# Design review: an antibody Fv against a clostridial cofactor biosynthesis protein

The starting design was an antibody Fv seated on a mostly helical face of a dinitrogenase iron-molybdenum cofactor biosynthesis domain-containing protein from Clostridia. All structures and binding outcomes here were computed, not measured.

Target, possibly one domain of the protein: MGCIAVKVAIAKWENSISPLFDVSRELLVAEVERGQAITRRLVRFVEGDWFSRIEQVVNQGVETLICGGISDFYYRHLLARGIRVIPWVTGEVEEVLQAFGQNELSGKKFAMPGSGRWRRRCRGGW

Starting design: VH: QVQLVQSGAEVKKPGSSVKVSCKASGYTFTSYDINWVRQAPGQGLEWMGWIVPLSGSTYYNPKFKGRVTITADKSTSTAYMELSSLRSEDTAVYYCAREGEDFGLGYWGQGTTVTVSS VL: DIVMTQSPDSLAVSLGERATINCRSSQSLLLPSGGSSLEWYQQKPGQPPKLLIYKASTRASGVPDRFSGSGSGTDFTLTISSLQAEDVAVYYCFHGLKAPFTFGGGTKVEIK

Predicted starting complex, target first:
Amino acid sequence: MGCIAVKVAIAKWENSISPLFDVSRELLVAEVERGQAITRRLVRFVEGDWFSRIEQVVNQGVETLICGGISDFYYRHLLARGIRVIPWVTGEVEEVLQAFGQNELSGKKFAMPGSGRWRRRCRGGW
Amino acid sequence: QVQLVQSGAEVKKPGSSVKVSCKASGYTFTSYDINWVRQAPGQGLEWMGWIVPLSGSTYYNPKFKGRVTITADKSTSTAYMELSSLRSEDTAVYYCAREGEDFGLGYWGQGTTVTVSS
Amino acid sequence: DIVMTQSPDSLAVSLGERATINCRSSQSLLLPSGGSSLEWYQQKPGQPPKLLIYKASTRASGVPDRFSGSGSGTDFTLTISSLQAEDVAVYYCFHGLKAPFTFGGGTKVEIK
Repeated sequence: MGCIAVKVAIAKWENSISPLFDVSRELLVAEVERGQAITRRLVRFVEGDWFSRIEQVVNQGVETLICGGISDFYYRHLLARGIRVIPWVTGEVEEVLQAFGQNELSGKKFAMPGSGRWRRRCRGGW
Repeated sequence: QVQLVQSGAEVKKPGSSVKVSCKASGYTFTSYDINWVRQAPGQGLEWMGWIVPLSGSTYYNPKFKGRVTITADKSTSTAYMELSSLRSEDTAVYYCAREGEDFGLGYWGQGTTVTVSS
Repeated sequence: DIVMTQSPDSLAVSLGERATINCRSSQSLLLPSGGSSLEWYQQKPGQPPKLLIYKASTRASGVPDRFSGSGSGTDFTLTISSLQAEDVAVYYCFHGLKAPFTFGGGTKVEIK
């Protein structure tokens, strides 16, 4: 059995999911294996243009970004670079990370208010 | 005004390579991605890949299996597409295209005809 | 890869009549805003493609209002409400959501 660690980034503000990726200042980068986060690293965004923000995420080598709100512009560019984006998430970073590892992030507890239509259409393959 | 001017038509033998240029003007070259699209005679449009000129990062359609190389020269505001190991089915018009301010490929070069024949 | 399927391959429409072109994607093109990452291009012989519609329903600058796009998710339609002589062209749908980006097979529109 291949227990491959999954690398995930979470756009955050202090201990919470940042409400908007486009201006968030920090990423928590974690490796998750067998439902458990085995590494955690804080990454602070360096000021720059929009290309720089996308590259800073890509350079972390993550396959998934978890965030709150995100513009269509950033969403599309991250997907184009092969990063899966899980938007409209709210809550405390550690609870979100744990739920991600347990494949429970789609629960109502973590849904940003007003996101129900999008989440229903995109749910299932988180 | 935004303008993309491509290099002239090329006639090539099978097994050789072609490098098409796309010179951009009328905007800040490093602020927008450049895409390459081709069209064989009588056929539809086919996306080949794109480049982020600011960083040089590239993305390729796997259909081309490493035969395509896209580069950008910031000092001359010019993007390049090189296709190697040419085959007769690579005979096509090759376009460069830049995104508009929102979505979509709003600006296109005039096209470069590449003919591959023995 | 996201496959884009257009129908019909060709159609002939009388001047002033409605032309309808369909496009289906194999995966959802939905964006966070609720829009869809779907574009329509017009191509006349010997010319590069021209962007008509982006985000499924937004007309590009300078595009006449007889062109409209509709649909979301996976099913999309381009409508020309009153076909003009200059609308004879091949029309392509396209997604730029995630690489590789792909075009539909094209729909040739002619005057009946």

H: and L: mark the binder's heavy and light chains, and unprefixed positions belong to the target. Numbering is sequential along each chain.

CDR-H2 lay against Phe51, Glu55, Ala80 and Arg81, while H:Glu99 in CDR-H3 formed a salt bridge with Arg76. CDR-L1 spanned Asp72, Tyr75, Trp88 and the helix carrying Trp118, and CDR-L3 covered Leu79 and Ala80.

## H:Ser31 to Leu, H:Asp33 to Tyr, L:Ser33 to Arg

In CDR-H1, H:Ser31 grazed Trp50 and Phe51 and H:Asp33 rested on Phe51. In CDR-L1, L:Ser33 hydrogen-bonded to Asp72. With all three enlarged, the target was predicted to find the Fv a looser partner.

H:Leu31 reached Asp49, H:Tyr33 added His77, and L:Arg33 bonded to the Ile70 backbone but kept only its backbone bond to Asp72. The pose shifted, pulling H:Tyr59 off Arg81 and L:Leu30 off Trp118 and Arg121, perhaps to accommodate the bulk.

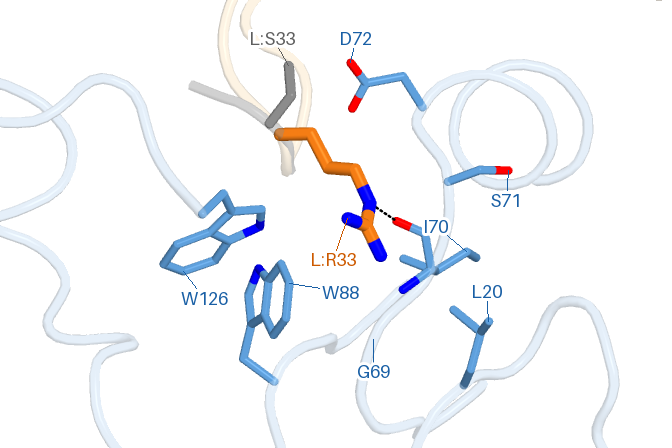
L:Ser33 to Arg near Ile70 and Asp72, with the old side chain gray, the new one orange and target residues blue. Only one of the repeated predictions is pictured each time, with dashes for its possible hydrogen bonds; only those that persist from model to model count as bonds in the text.

## H:Tyr32 to His, L:Leu31 to Arg, L:Ser33 to Asp

H:Tyr32 brushed Phe51, L:Leu31 lay on Asp72 and Tyr75 with a backbone bond to Trp118, and L:Ser33 bonded to Asp72. Swapping in these mutations left a far weaker predicted binder.

No reliable pose emerged. Aspartate may have repelled Asp72, though its effect was not isolated.

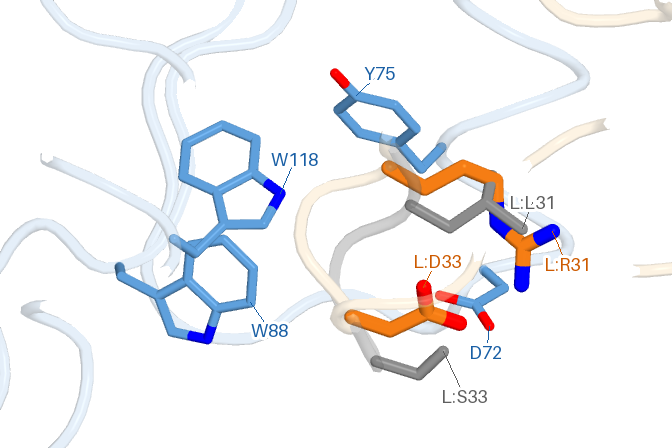
L:Leu31 to Arg and L:Ser33 to Asp, overlaid on the earlier pose near Asp72 and Tyr75.

## H:Leu54 to Val, L:Gly35 to Lys, L:Ala99 to Val

H:Leu54 in CDR-H2 touched Phe51, L:Gly35 made no lasting contact, and L:Ala99 in CDR-L3 skimmed Ala80. The predicted consequence for complex formation was a large gain, and all three mutations were carried forward.

H:Val54 settled against Asp49 and Trp50, and L:Val99 against Ala80, while L:Lys35 found no steady partner. Hydrogen bonds appeared from the H:Thr30 backbone to Trp50 and from H:Ser57 to Glu55, and L:Leu30 reached Cys122. The compact valines may have improved the fit.

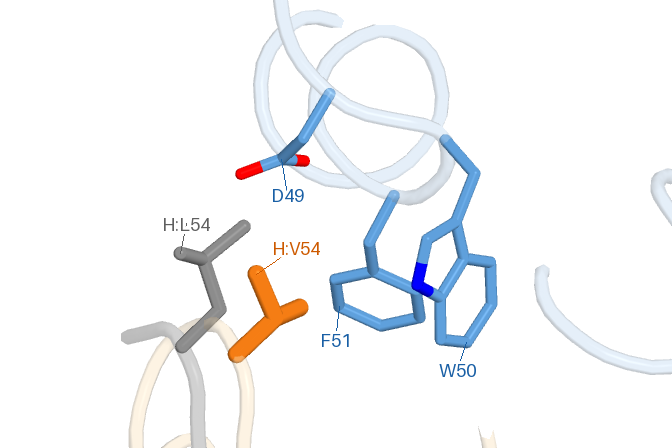
H:Leu54 to Val beside Asp49, Trp50 and Phe51.

## H:Tyr32 to His, L:Lys35 to Gly, L:Val99 to Ala

Of these positions in the best design so far, only L:Val99 steadily touched the target, at Ala80. The histidine and two reversions left the Fv a weaker binder in the model.

L:Ala99 scarcely reached Ala80, H:Val54 traded Asp49 for Phe51, and H:Thr30 lost its bond. Reduced nonpolar contact at Ala80 plausibly contributed.

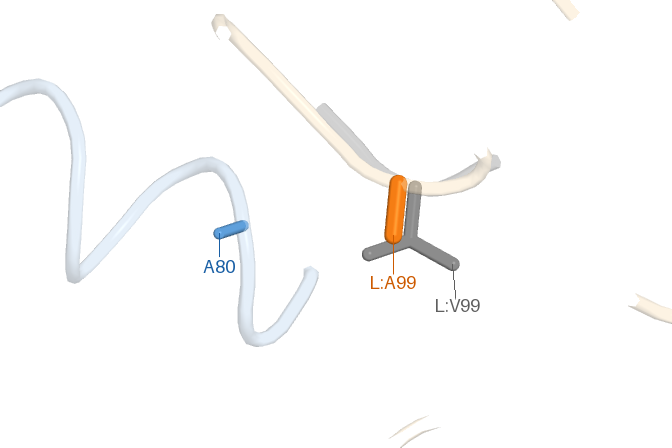
L:Val99 to Ala beside Ala80.

## H:Thr30 to Tyr, H:Ser57 to Arg, L:Phe101 to Ile

H:Thr30 bonded to Trp50 and H:Ser57 to Glu55, while L:Phe101 leaned on Ala80. Predicted binding with these mutations held about level, and they were not kept.

H:Arg57 formed a salt bridge with Glu55, touched Val58 and bonded to Asn59. However, H:Tyr30 and L:Ile101 disengaged, and H:Val52 left Trp50 and Phe51. Gains and losses probably cancelled.

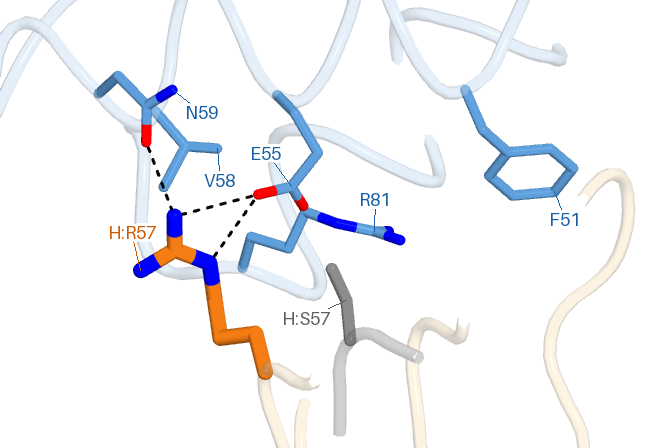
H:Ser57 to Arg near Glu55, Val58 and Asn59.

## H:Ser57 to Gln, L:Leu30 to Trp, L:Leu97 to Phe

H:Ser57 bonded to Glu55, L:Leu30 lay against Trp118, Arg121 and Cys122, and L:Leu97 met Leu79. The target was predicted to find this variant a tighter partner, making it the best design so far.

H:Gln57 moved onto Phe51 and Arg81, L:Trp30 retained Arg121 and Cys122, and L:Phe97 spanned Tyr75 and Leu79. L:Phe101 also reached Arg76. Broader aromatic packing may have outweighed losing the H:Thr30 bond and the contacts of H:Val54 with Asp49 and L:Val99 with Ala80.

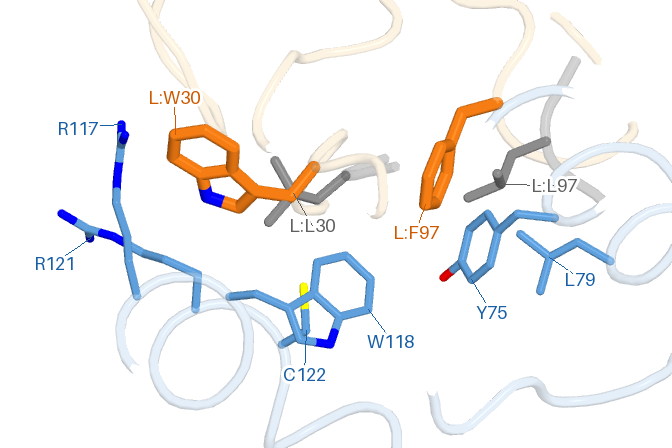
L:Leu30 to Trp and L:Leu97 to Phe with Tyr75, Leu79, Arg121 and Cys122.

## L:Trp30 to Gln, L:Pro32 to Gly, L:Ser33 to Gly

L:Trp30 covered Arg121 and Cys122, and L:Ser33 held Asp72. L:Pro32 nestled among Ile70, Asp72 and Tyr75, its backbone bonded to Trp88. Swapping in the smaller residues left a much weaker predicted binder.

The model could not place it confidently. Adjacent glycines probably loosened CDR-L1 while removing its contact surface.

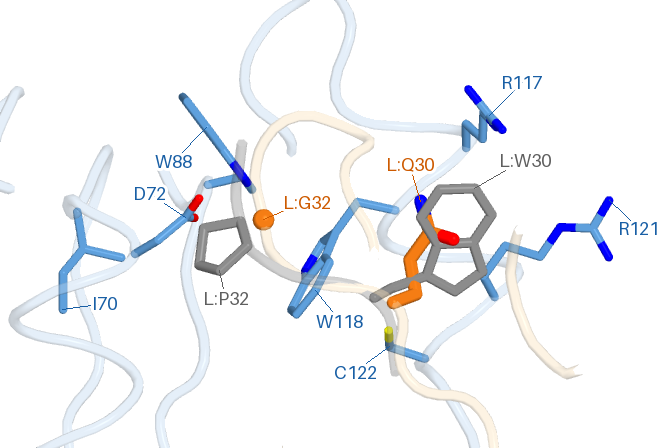
L:Pro32 to Gly and L:Trp30 to Gln, overlaid on the earlier pose near Ile70, Trp88 and Arg121.

## H:Tyr59 to Arg, H:Phe103 to Leu, L:Phe101 to Tyr

H:Tyr59 rested on Ala80 and Arg81, H:Phe103 in CDR-H3 on Asp72, Phe73 and Arg76, and L:Phe101 on Arg76. The computed consequence for binding was a large loss.

The pose was uncertain. Disturbing the rings around Arg76, or putting positive charge beside Arg81, could have been responsible.

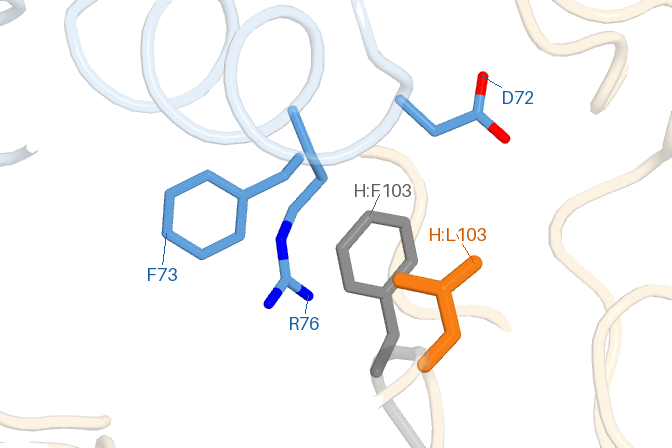
H:Phe103 to Leu, overlaid on the earlier pose near Asp72, Phe73 and Arg76.

## H:Gln57 to Leu, L:Ser28 to Glu, L:Phe97 to Tyr

H:Gln57 contacted Phe51 and Arg81, L:Ser28 had no steady partner, and L:Phe97 covered Tyr75 and Leu79. These mutations left the Fv a weaker predicted binder.

L:Tyr97 added a hydrogen bond to Tyr75, but H:Leu57 and L:Glu28 only grazed the target. The pose shifted, pairing H:Asp33 with Arg81 while separating H:Trp50 from His77 and H:Val52 from Trp50 and Phe51. New polar contacts apparently did not repay the lost packing.

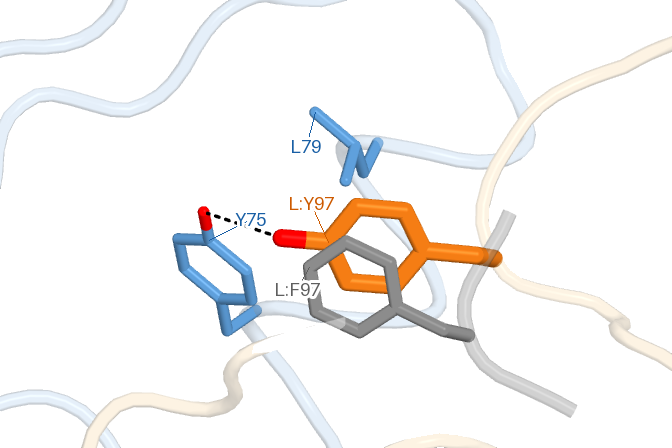
L:Phe97 to Tyr beside Tyr75 and Leu79.

## H:Trp50 to Tyr, H:Val52 to Leu, H:Ser55 to Pro

In CDR-H2, H:Trp50 lay across Arg76, His77 and Ala80, H:Val52 met Trp50 and Phe51, and H:Ser55 touched Phe51. Predicted binding with these mutations worsened sharply.

No dependable complex emerged. A smaller ring, a longer aliphatic side chain and proline's constrained backbone may together have spoiled the loop's fit.

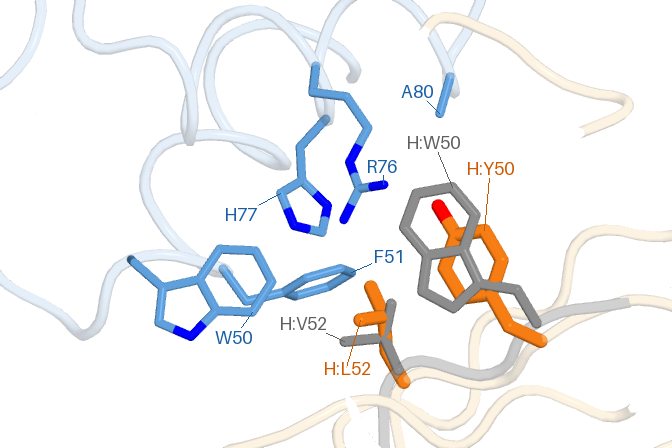
H:Trp50 to Tyr and H:Val52 to Leu, overlaid on the earlier pose near Phe51, Arg76 and His77.

## H:Tyr59 to Asp, H:Phe103 to Met, L:Pro32 to Ser

H:Tyr59 covered Ala80 and Arg81, while H:Phe103 and L:Pro32 both pressed against Asp72 and its neighbors. The modelled consequence of replacing them was a large loss of binding.

Placement was unresolved. Removing three rings probably cost both packing surface and loop rigidity.

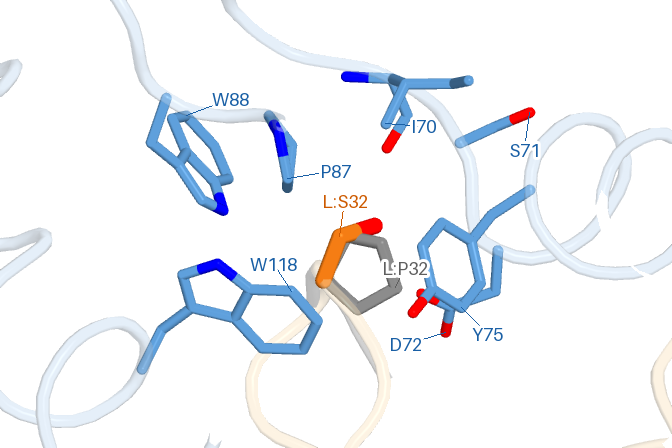
L:Pro32 to Ser, overlaid on the earlier pose near Ile70, Asp72, Tyr75 and Trp88.

## L:Leu31 to Lys, L:Ser33 to Asn, L:Phe101 to Asp

L:Leu31 and L:Ser33 engaged Asp72, and L:Phe101 lay against Arg76. The target was predicted to find this variant a far looser partner.

It had no trustworthy pose. Although the new charges nominally complemented Asp72 and Arg76, shape may have mattered more.

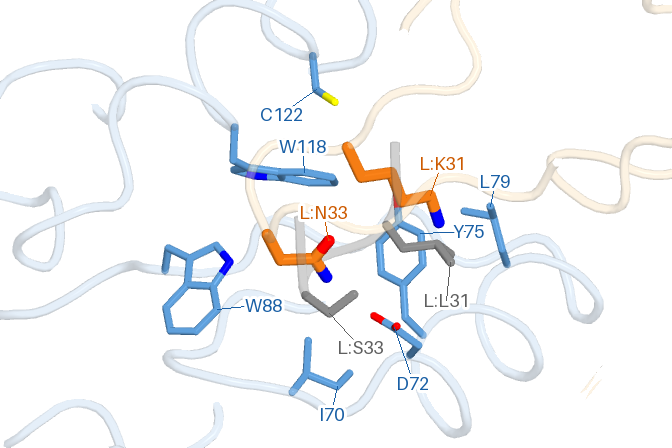
L:Leu31 to Lys and L:Ser33 to Asn, overlaid on the earlier pose near Asp72 and Tyr75.

## H:Tyr59 to Met, L:Leu31 to Val, L:Ser33 to Asp

H:Tyr59 met Ala80 and Arg81, and both light-chain residues met Asp72. Swapping in this set left a much weaker binder in the model.

New contacts could not be assigned reliably. Aspartate again looked a poor substitute for a small hydrogen-bond donor beside Asp72.

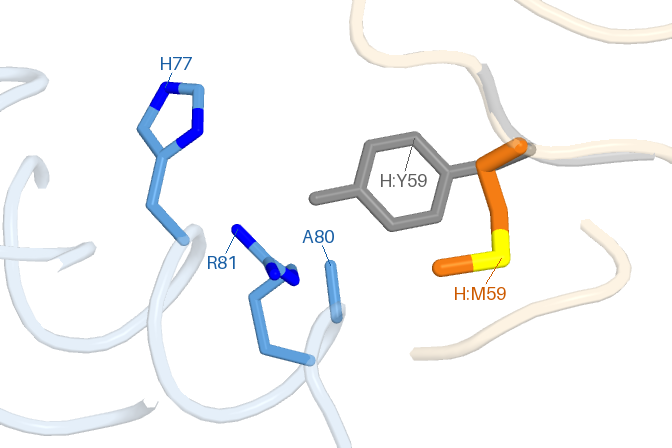
H:Tyr59 to Met, overlaid on the earlier pose near His77, Ala80 and Arg81.

## H:Trp50 to Phe, H:Val52 to Gln, L:Trp30 to Ile

H:Trp50 covered Arg76, His77 and Ala80, H:Val52 touched Trp50 and Phe51, and L:Trp30 met Arg121 and Cys122. The mutations left the Fv a far weaker predicted binder.

No convincing pose was found. Shrinking both tryptophans and putting an amide against aromatic residues may have eroded packing on both chains.

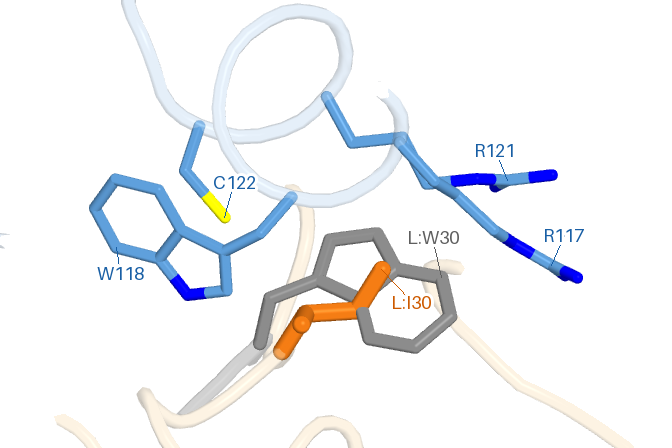
L:Trp30 to Ile near Trp118, Arg121 and Cys122.

## L:Ser33 to Gly, L:Lys55 to Gly, L:Phe101 to Pro

L:Ser33 hydrogen-bonded to Asp72, L:Lys55 in CDR-L2 formed a salt bridge with it, and L:Phe101 touched Arg76. Computed binding with these mutations worsened greatly.

The pose was indeterminate, plausibly because Asp72 lost both polar side-chain partners, although proline could also have distorted CDR-L3.

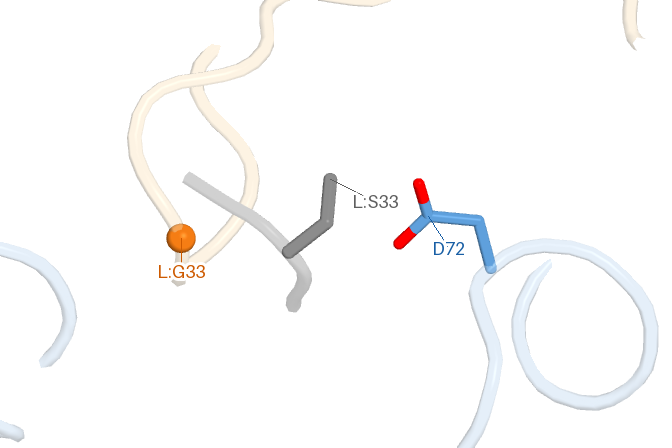
L:Ser33 to Gly, overlaid on the earlier pose beside Asp72.

## The final design and what the predictions favored

The best design overall carried H:Leu54 to Val, H:Ser57 to Gln, L:Leu30 to Trp, L:Gly35 to Lys, L:Leu97 to Phe and L:Ala99 to Val. It was predicted to bind far better than the start, with a confidently modelled interface.

Final design: VH: QVQLVQSGAEVKKPGSSVKVSCKASGYTFTSYDINWVRQAPGQGLEWMGWIVPVSGQTYYNPKFKGRVTITADKSTSTAYMELSSLRSEDTAVYYCAREGEDFGLGYWGQGTTVTVSS VL: DIVMTQSPDSLAVSLGERATINCRSSQSLWLPSGKSSLEWYQQKPGQPPKLLIYKASTRASGVPDRFSGSGSGTDFTLTISSLQAEDVAVYYCFHGFKVPFTFGGGTKVEIK

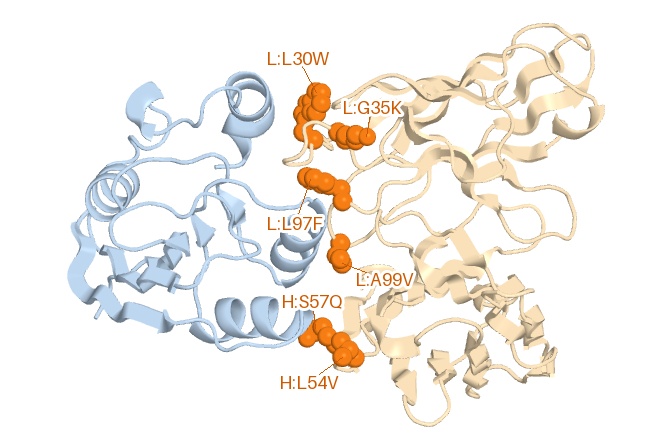
The final complex, with the target pale blue, the binder pale orange and side chains changed from the start as orange spheres.

Mutations always came in groups, so preferences at single positions remained inferences. The predictions favored a close fit from Asp72 to Arg81. Asp72 was served by the small hydroxyl side chain of L:Ser33, the positive charge of L:Lys55, and nonpolar packing from L:Leu31 and rigid L:Pro32. Arg76 paired with acidic H:Glu99 amid the aromatic rings of H:Trp50, H:Phe103 and L:Phe101, while H:Tyr59 covered Ala80 and Arg81.

Around that core, the predictions favored compact nonpolar side chains at H:Val52, H:Val54 and L:Val99, the neutral amide of H:Gln57, and broad rings at L:Trp30 and L:Phe97. They disfavored combinations that replaced L:Ser33 or L:Pro32, shrank the heavy chain's interface aromatics, or gained polar contacts at the expense of existing packing.